The target was ladderlectin-like isoform X1, from Poeciliinae.

Target sequence: MKTLTLLFCAFLALNQAAVVPERQDENLENAEVLQPEAGDAVPNEDLEVMTVQSCSWGWSLFNGRCYRYFSAYRTWAQAEKNCLTMQANLASIHSYEEYEFIHRLILDSVNSHVETWIGGTNAQESSVWLWSDGSNFLDANWCPGQPYSGNRCATMNYLVNGCWRSYPCTNTRPYVCVKRN

Starting nanobody, numbered sequentially: EVQLVESGGGLVQPGGSLRLSCAASGFTISDYRMAWFRQAPGKEREGVSGINLRLGTAYYADSVKGRFTISSDNAKNTVYLQMNSLRPEDTAVYYCARNKRPRGEPGLISEYGYWGKGTLVTVSS

Predicted starting complex, target first:
Amino acid sequence: MKTLTLLFCAFLALNQAAVVPERQDENLENAEVLQPEAGDAVPNEDLEVMTVQSCSWGWSLFNGRCYRYFSAYRTWAQAEKNCLTMQANLASIHSYEEYEFIHRLILDSVNSHVETWIGGTNAQESSVWLWSDGSNFLDANWCPGQPYSGNRCATMNYLVNGCWRSYPCTNTRPYVCVKRN
Amino acid sequence: EVQLVESGGGLVQPGGSLRLSCAASGFTISDYRMAWFRQAPGKEREGVSGINLRLGTAYYADSVKGRFTISSDNAKNTVYLQMNSLRPEDTAVYYCARNKRPRGEPGLISEYGYWGKGTLVTVSS
């Protein structure tokens, strides 16, 4: 007989609680939900980022999103289309911490400073920058003198500090994709 | 010289758990990407889970997400793979690996140049 069914159910509860929770499971009783089970008395389950949030093979987790650098040289649209085949988009950047993580991700991936496509574009109307993932394009990290006028796409790492420039969308660069965890 | 020594494999029933260890010497694990690969009979070696301590990130094959957890103890220079809810298709030789250089494109098996001898995991009634 199998207790496999029972183990499976317990595994599901453990997965909810911890993925290696160092032992504090009771619960949980639950223990674990966004709320937690138990009101103001709920046991607090602190989940370790590496044990609960995870990314697919080759993708790197930062703050609830999964990122991956691709060294293939593609036009901006070909890069976005490639990201879409993995249910991702060219990376949108919404904070200094996210920018800093992506900058380090690129360095860690190629051991050099490489100008890299990100998801910004003004190709539809030159005064309007948009992220390909539909998120709001607010603050940017343009290098001095950027962006140039004209209908273009955004790269990062134009200068060594990781700042951005507008670049012709039909040129080819390596790229970073992002998707939700 | 770089050495990777796996341990913790064995025979376990479906639904059971095992924890694999990879003791590393000759380098500091926090400077490299470390990963677990596995090879079942008749199949190509495939990535299971990787950890990049420079970025503080970990990743998993889709077939093991939610069941396996990679971790490290930097003081012992050791990487672990906790395997829960094991299934017969997890049966394989599990290899610990380190990338060839401290940095490189993640996710490519060709970027890994140092391998342990492997530890056998058999999931069977």

All structures and binding changes here were computed, not measured in an experiment.

## Variant 1: I51T

The CDR2 substitution I51T lowered predicted affinity relative to the starting design. Neither residue held a steady contact with the target, so the effect was probably indirect: the binder shifted, and its E105 lost a backbone hydrogen bond to target S109.

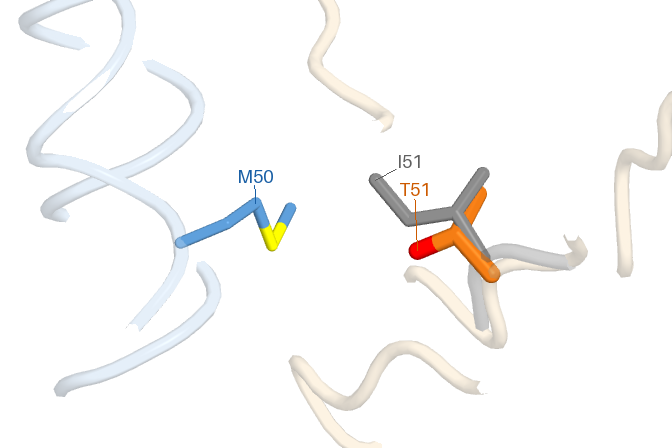
I51T with target M50, showing the old side chain in gray, the new in orange and the target in blue. Only one of the repeated predictions is pictured each time, with dashes for its possible hydrogen bonds; the discussion ignores those that don't recur across predictions.

## Variant 2: L55F

L55F, also in CDR2, was predicted to weaken binding greatly. Leucine had rested against target R104, L105 and D108. The variant could not be placed reliably, perhaps because a rigid aromatic ring was too bulky there.

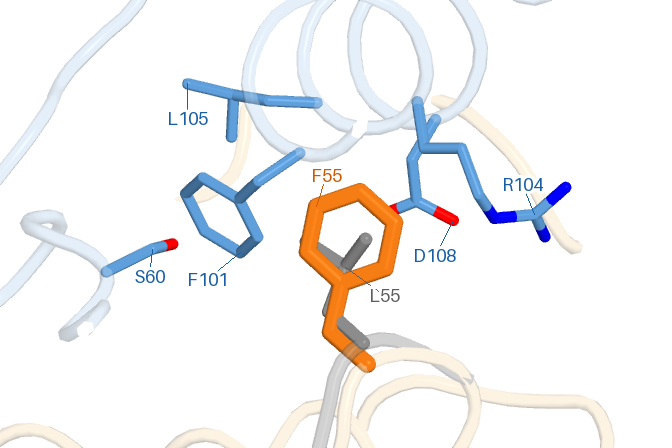
L55F overlaid on the earlier pose, with target R104, L105 and D108.

## Variant 3: E105Y

In CDR3, E105Y brought a large predicted loss. Glutamate had hydrogen-bonded to target S71 and, backbone to backbone, to S109. Tyrosine left the binding geometry uncertain, suggesting that its ring could not stand in for the smaller, acidic side chain.

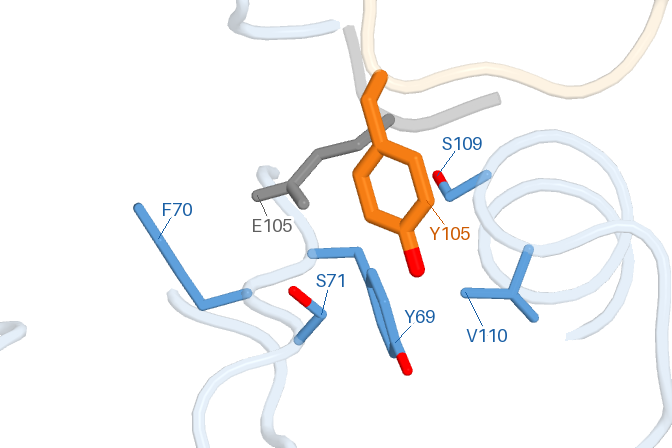
E105Y overlaid on the earlier pose, with target Y69, S71 and S109.

## Variant 4: N52Y, G56L, G107L

Combining N52Y and G56L in CDR2 with G107L in CDR3 ranked far lower. N52 had hydrogen-bonded to target D108 and the G107 backbone to target W57, while G56 had no steady partner. No convincing complex emerged, possibly because the larger residues crowded the loops.

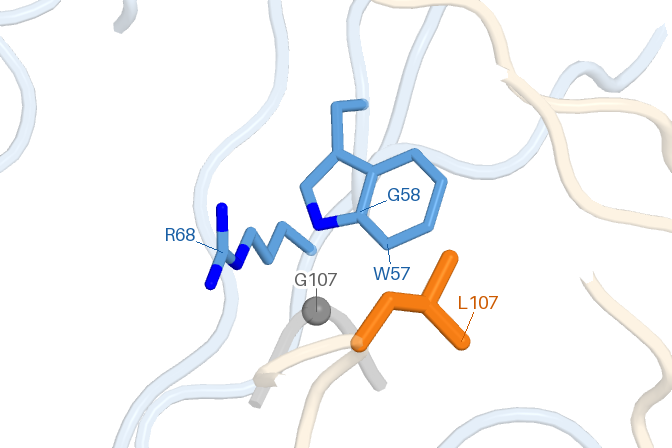
G107L overlaid on the earlier pose, with target W57, G58 and R68.

## Variant 5: R33H, T57S, G104I

With one substitution per CDR, R33H, T57S and G104I, the modelled interaction got much weaker. R33 had formed a salt bridge with target D108, G104 had bonded to that residue's backbone, and T57 had touched target S60, L61 and F101. The pose became unreliable, and no single change could be blamed.

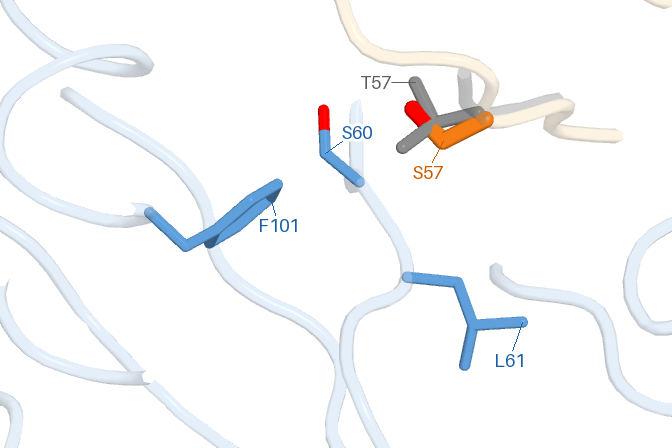
T57S overlaid on the earlier pose, with target S60, L61 and F101.

## Variant 6: R33Y, L55R, Y59Q

R33Y in CDR1, with L55R and Y59Q in CDR2, sharply lowered predicted affinity and left the placement unresolved. Any of them could have contributed: they removed a charge paired with target D108, a leucine against the target helix, and a ring against target W57, G58 and W59.

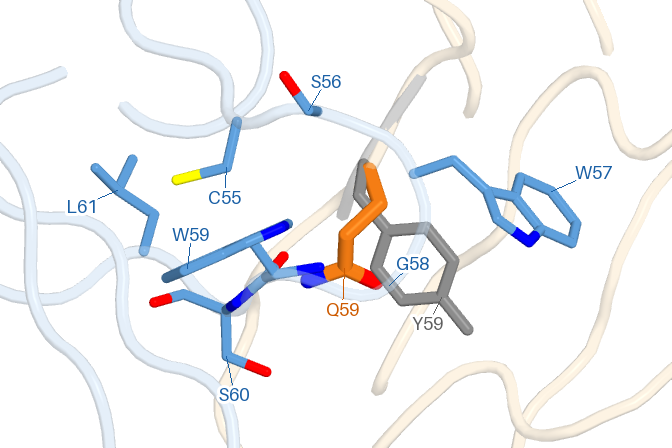
Y59Q overlaid on the earlier pose, with target W57, G58 and W59.

## Variant 7: R33Y, R54K, G56Y

Joining R33Y to the CDR2 substitutions R54K and G56Y produced a large predicted loss. Both arginines had formed salt bridges with target D108. Disturbing that pairing was a plausible cause, though there was no dependable structure to check.

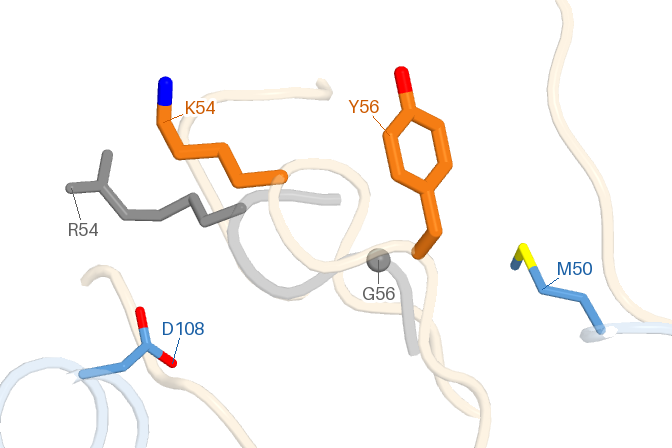
G56Y and R54K overlaid on the earlier pose, with target M50 and D108.

## Variant 8: P106Y

P106Y in CDR3 ranked lower than the start, still the best design so far. Proline had only grazed the target, whereas tyrosine lay against target G58 and L105 and gained hydrogen bonds to R68 and D108. However, the binder shifted and its Y59 lost target W59, which may have outweighed the additions.

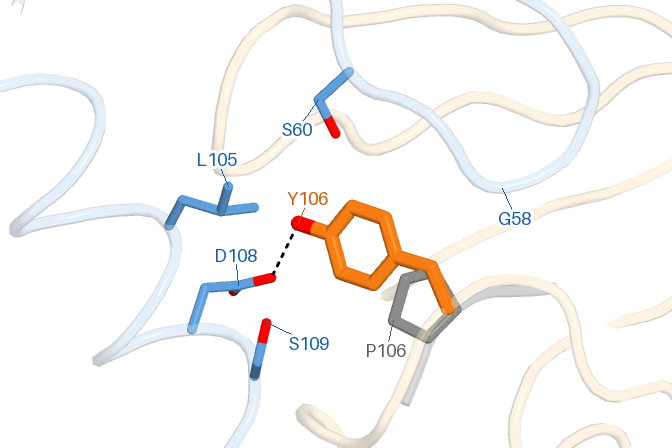
P106Y with target G58, L105 and D108.

## Variant 9: R103Y

R103Y in CDR3 was predicted to strengthen binding and became the best design so far. Arginine had contacted target L107, D108 and N111; tyrosine settled against V110 and N111. The gain may have come from the ring meeting a nonpolar valine, or from the shift that brought binder K65 against target C55.

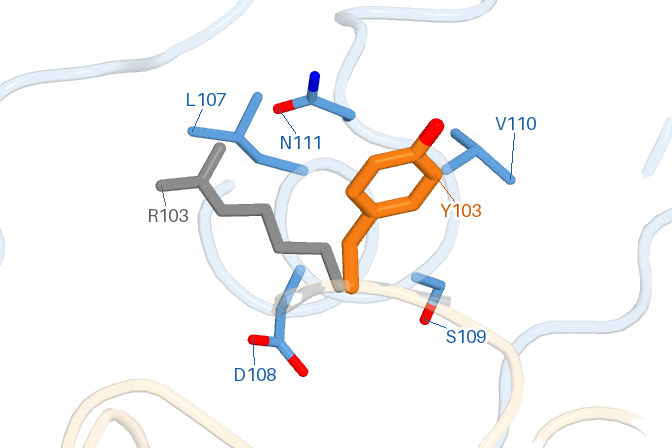
R103Y with target L107, D108, V110 and N111.

## Variant 10: A35W

Adding A35W in CDR1 to the R103Y design weakened the modelled interaction. Both residues touched target W57, but tryptophan came with a different pose, suggesting that the original arrangement had little room to spare.

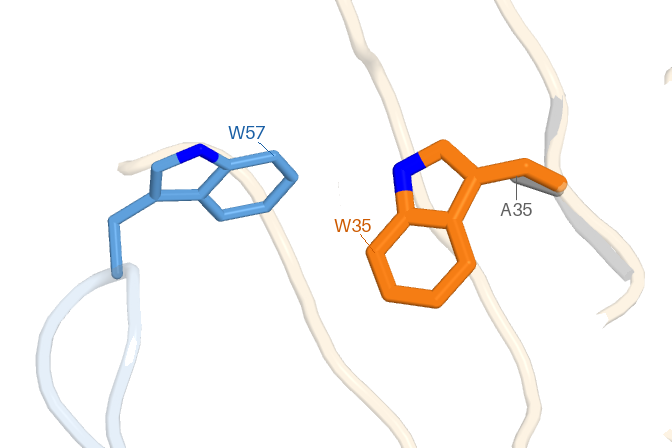
A35W with target W57.

## Variant 11: R33H

R33H, this time as the only new substitution, raised predicted affinity and was kept alongside R103Y. The salt bridge to target D108 became a hydrogen bond, while binder Y103 reached target D108 and binder E105 reached target Y69. The shorter histidine may have allowed a closer fit, a benefit not apparent in variant 5's combination.

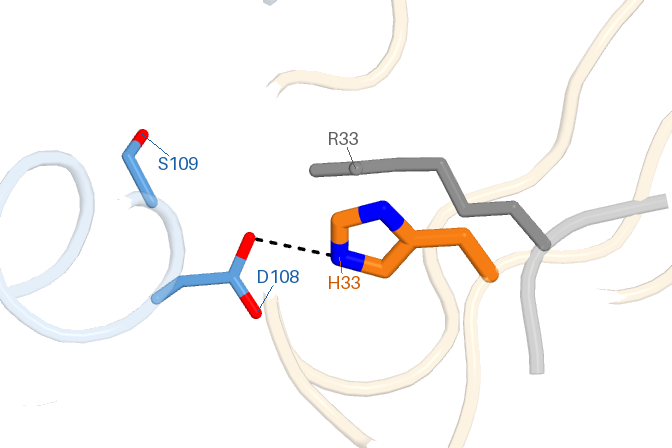
R33H with target D108 and S109.

## Variant 12: Y59H, G107E, L108M

Y59H in CDR2, with G107E and L108M in CDR3, ranked lower than the best design so far. H59 lost target C55 but hydrogen-bonded to target G58, E107 gained a salt bridge to target R68, and M108, like leucine, had no steady partner. Binder E105 also lost target Y69, so the new polar bonds apparently did not repay the lost packing.

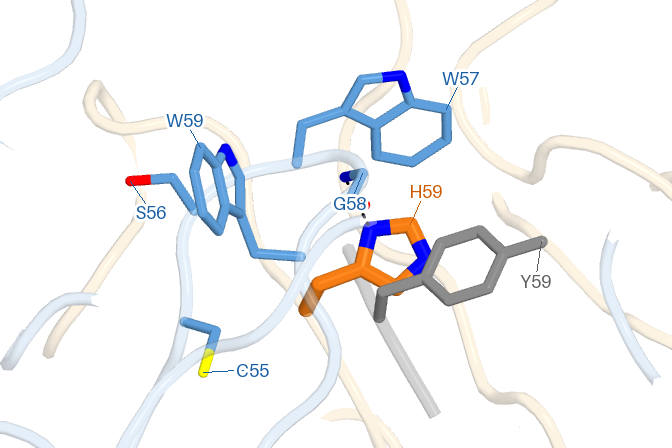
Y59H with target C55, W57 and G58.

## Variant 13: N52R, P102G, Y103R

N52R in CDR2, with P102G and the reversion Y103R in CDR3, gave a predicted gain, and all three were carried forward with R33H. Where N52 had hydrogen-bonded to target D108, arginine formed a salt bridge and also bonded to target S60 and S109. G102, like proline, only brushed D108, while R103 regained target L107 and hydrogen-bonded to N111.

Some contacts disappeared, including binder R54's salt bridge to D108. The reach and charge of R52 offered a likely explanation for the gain, but its contribution was not isolated.

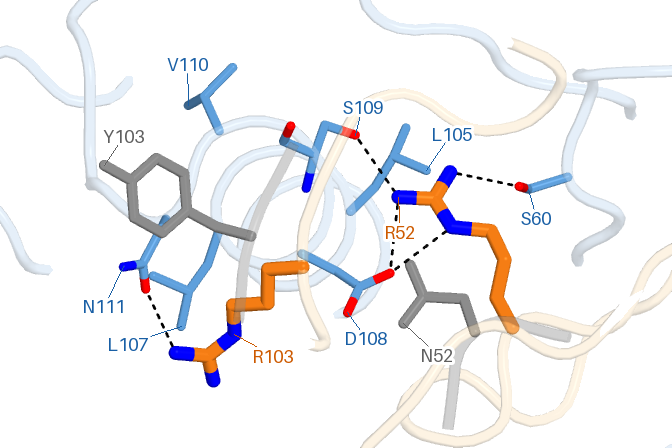
Y103R and N52R with target S60, D108, S109 and N111.

## Variant 14: Y59R

Predicted affinity was far lower with Y59R in CDR2. Tyrosine had covered target W57 and G58, and the variant found no reliable placement. A flexible, charged chain seemed a poor replacement for that flat ring.

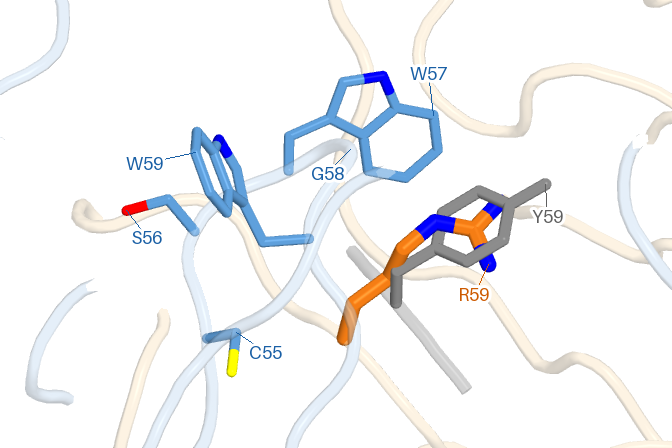
Y59R with target W57, G58 and W59.

## Variant 15: R52E

The CDR2 charge reversal R52E was predicted to weaken binding severely. Arginine had linked target S60, D108 and S109. Glutamate would probably repel the acidic D108, which could explain why the complex was no longer well defined.

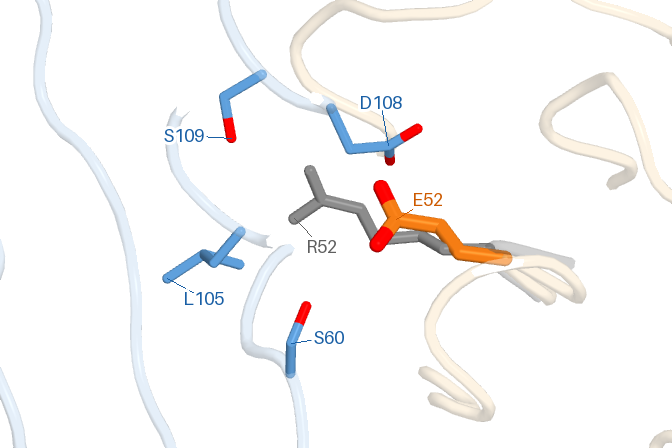
R52E overlaid on the earlier pose, with target S60, D108 and S109.

## Variant 16: T57V, Y59E, E105L

T57V and Y59E in CDR2, plus E105L in CDR3, ranked far lower. V57 gained target F101, and E59 still touched target W57 but traded packing against G58 for a hydrogen bond. L105 lost the hydrogen bond to target S71, and binder R52 its bond to S109. The changes at 59 and 105 were plausible causes, given earlier losses there.

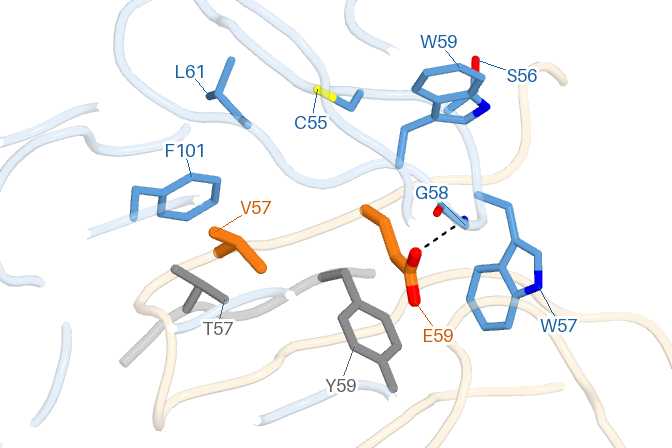
Y59E and T57V with target W57, G58 and F101.

## Variant 17: G107L

On its own, G107L in CDR3 made the modelled interaction much weaker. Leucine kept the backbone bond to target W57 and reached target R68, but binder Y59 lost target G58 and binder K65 lost its bond to target S56. The added bulk may have displaced the binder from this target loop.

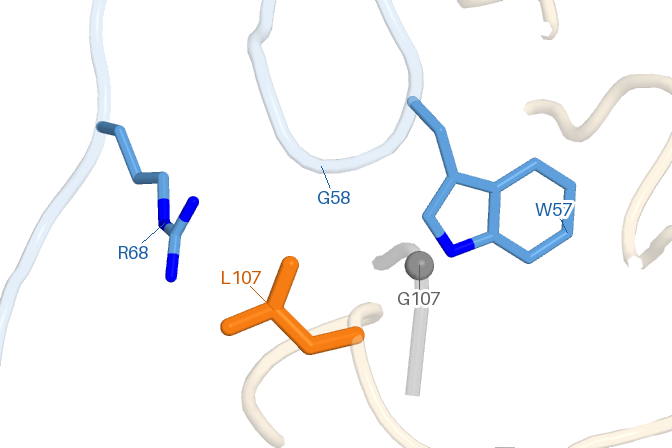
G107L with target W57, G58 and R68.

## Variant 18: L55I, R103D, P106T

L55I in CDR2, with R103D and P106T in CDR3, led to a large predicted loss. I55 retained leucine's partners, and T106 exchanged contact with target G58 for a backbone bond to R68. D103 let go of target L107, D108 and N111, and binder G104 lost its backbone bond to D108. Repulsion between the two aspartates may have contributed.

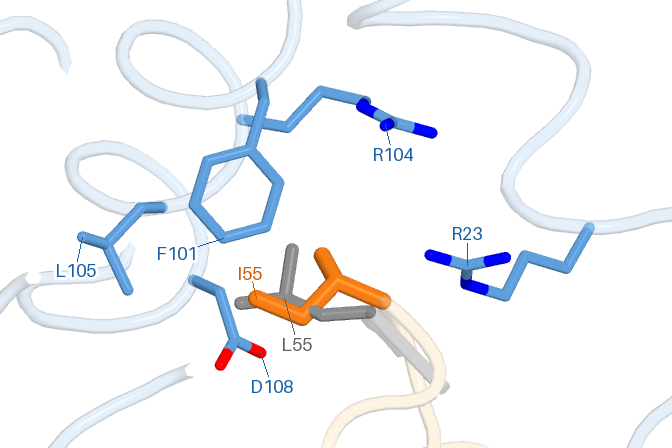
L55I with target F101, R104, L105 and D108.

## What the predictions favored

The best design overall was variant 13, which ranked far higher than the start and differed from it by R33H, N52R and P102G.

Final sequence: EVQLVESGGGLVQPGGSLRLSCAASGFTISDYHMAWFRQAPGKEREGVSGIRLRLGTAYYADSVKGRFTISSDNAKNTVYLQMNSLRPEDTAVYYCARNKRGRGEPGLISEYGYWGKGTLVTVSS

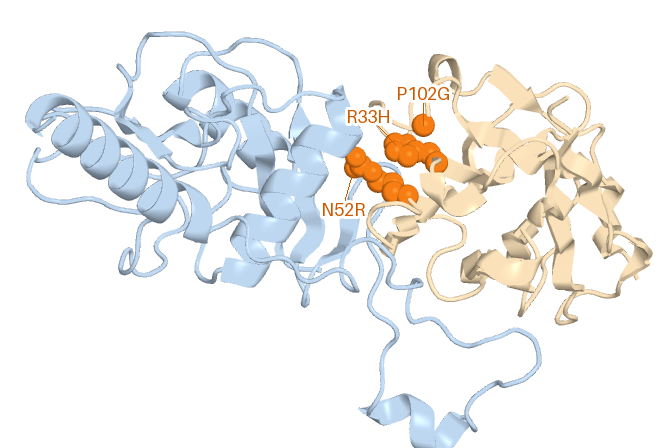
The final complex, with the target in pale blue, the binder in pale orange and the changed side chains as orange spheres.

The predictions favored surrounding target D108 with hydrogen-bond donors and positive charge: histidine at binder position 33, arginine at 52 and the backbone of G104. Nearby, they favored an aliphatic L55 against the target helix, arginine or tyrosine at 103, and glutamate at 105 to reach target S71.

Around target W57, the favored binder kept an aromatic Y59, framework residues F37 and Y60, and small residues at 35 and 107. The changes to avoid were acidic side chains at 52 and probably 103, replacement of Y59, large rings at 35, 55, 105 or 106, and added bulk at 107.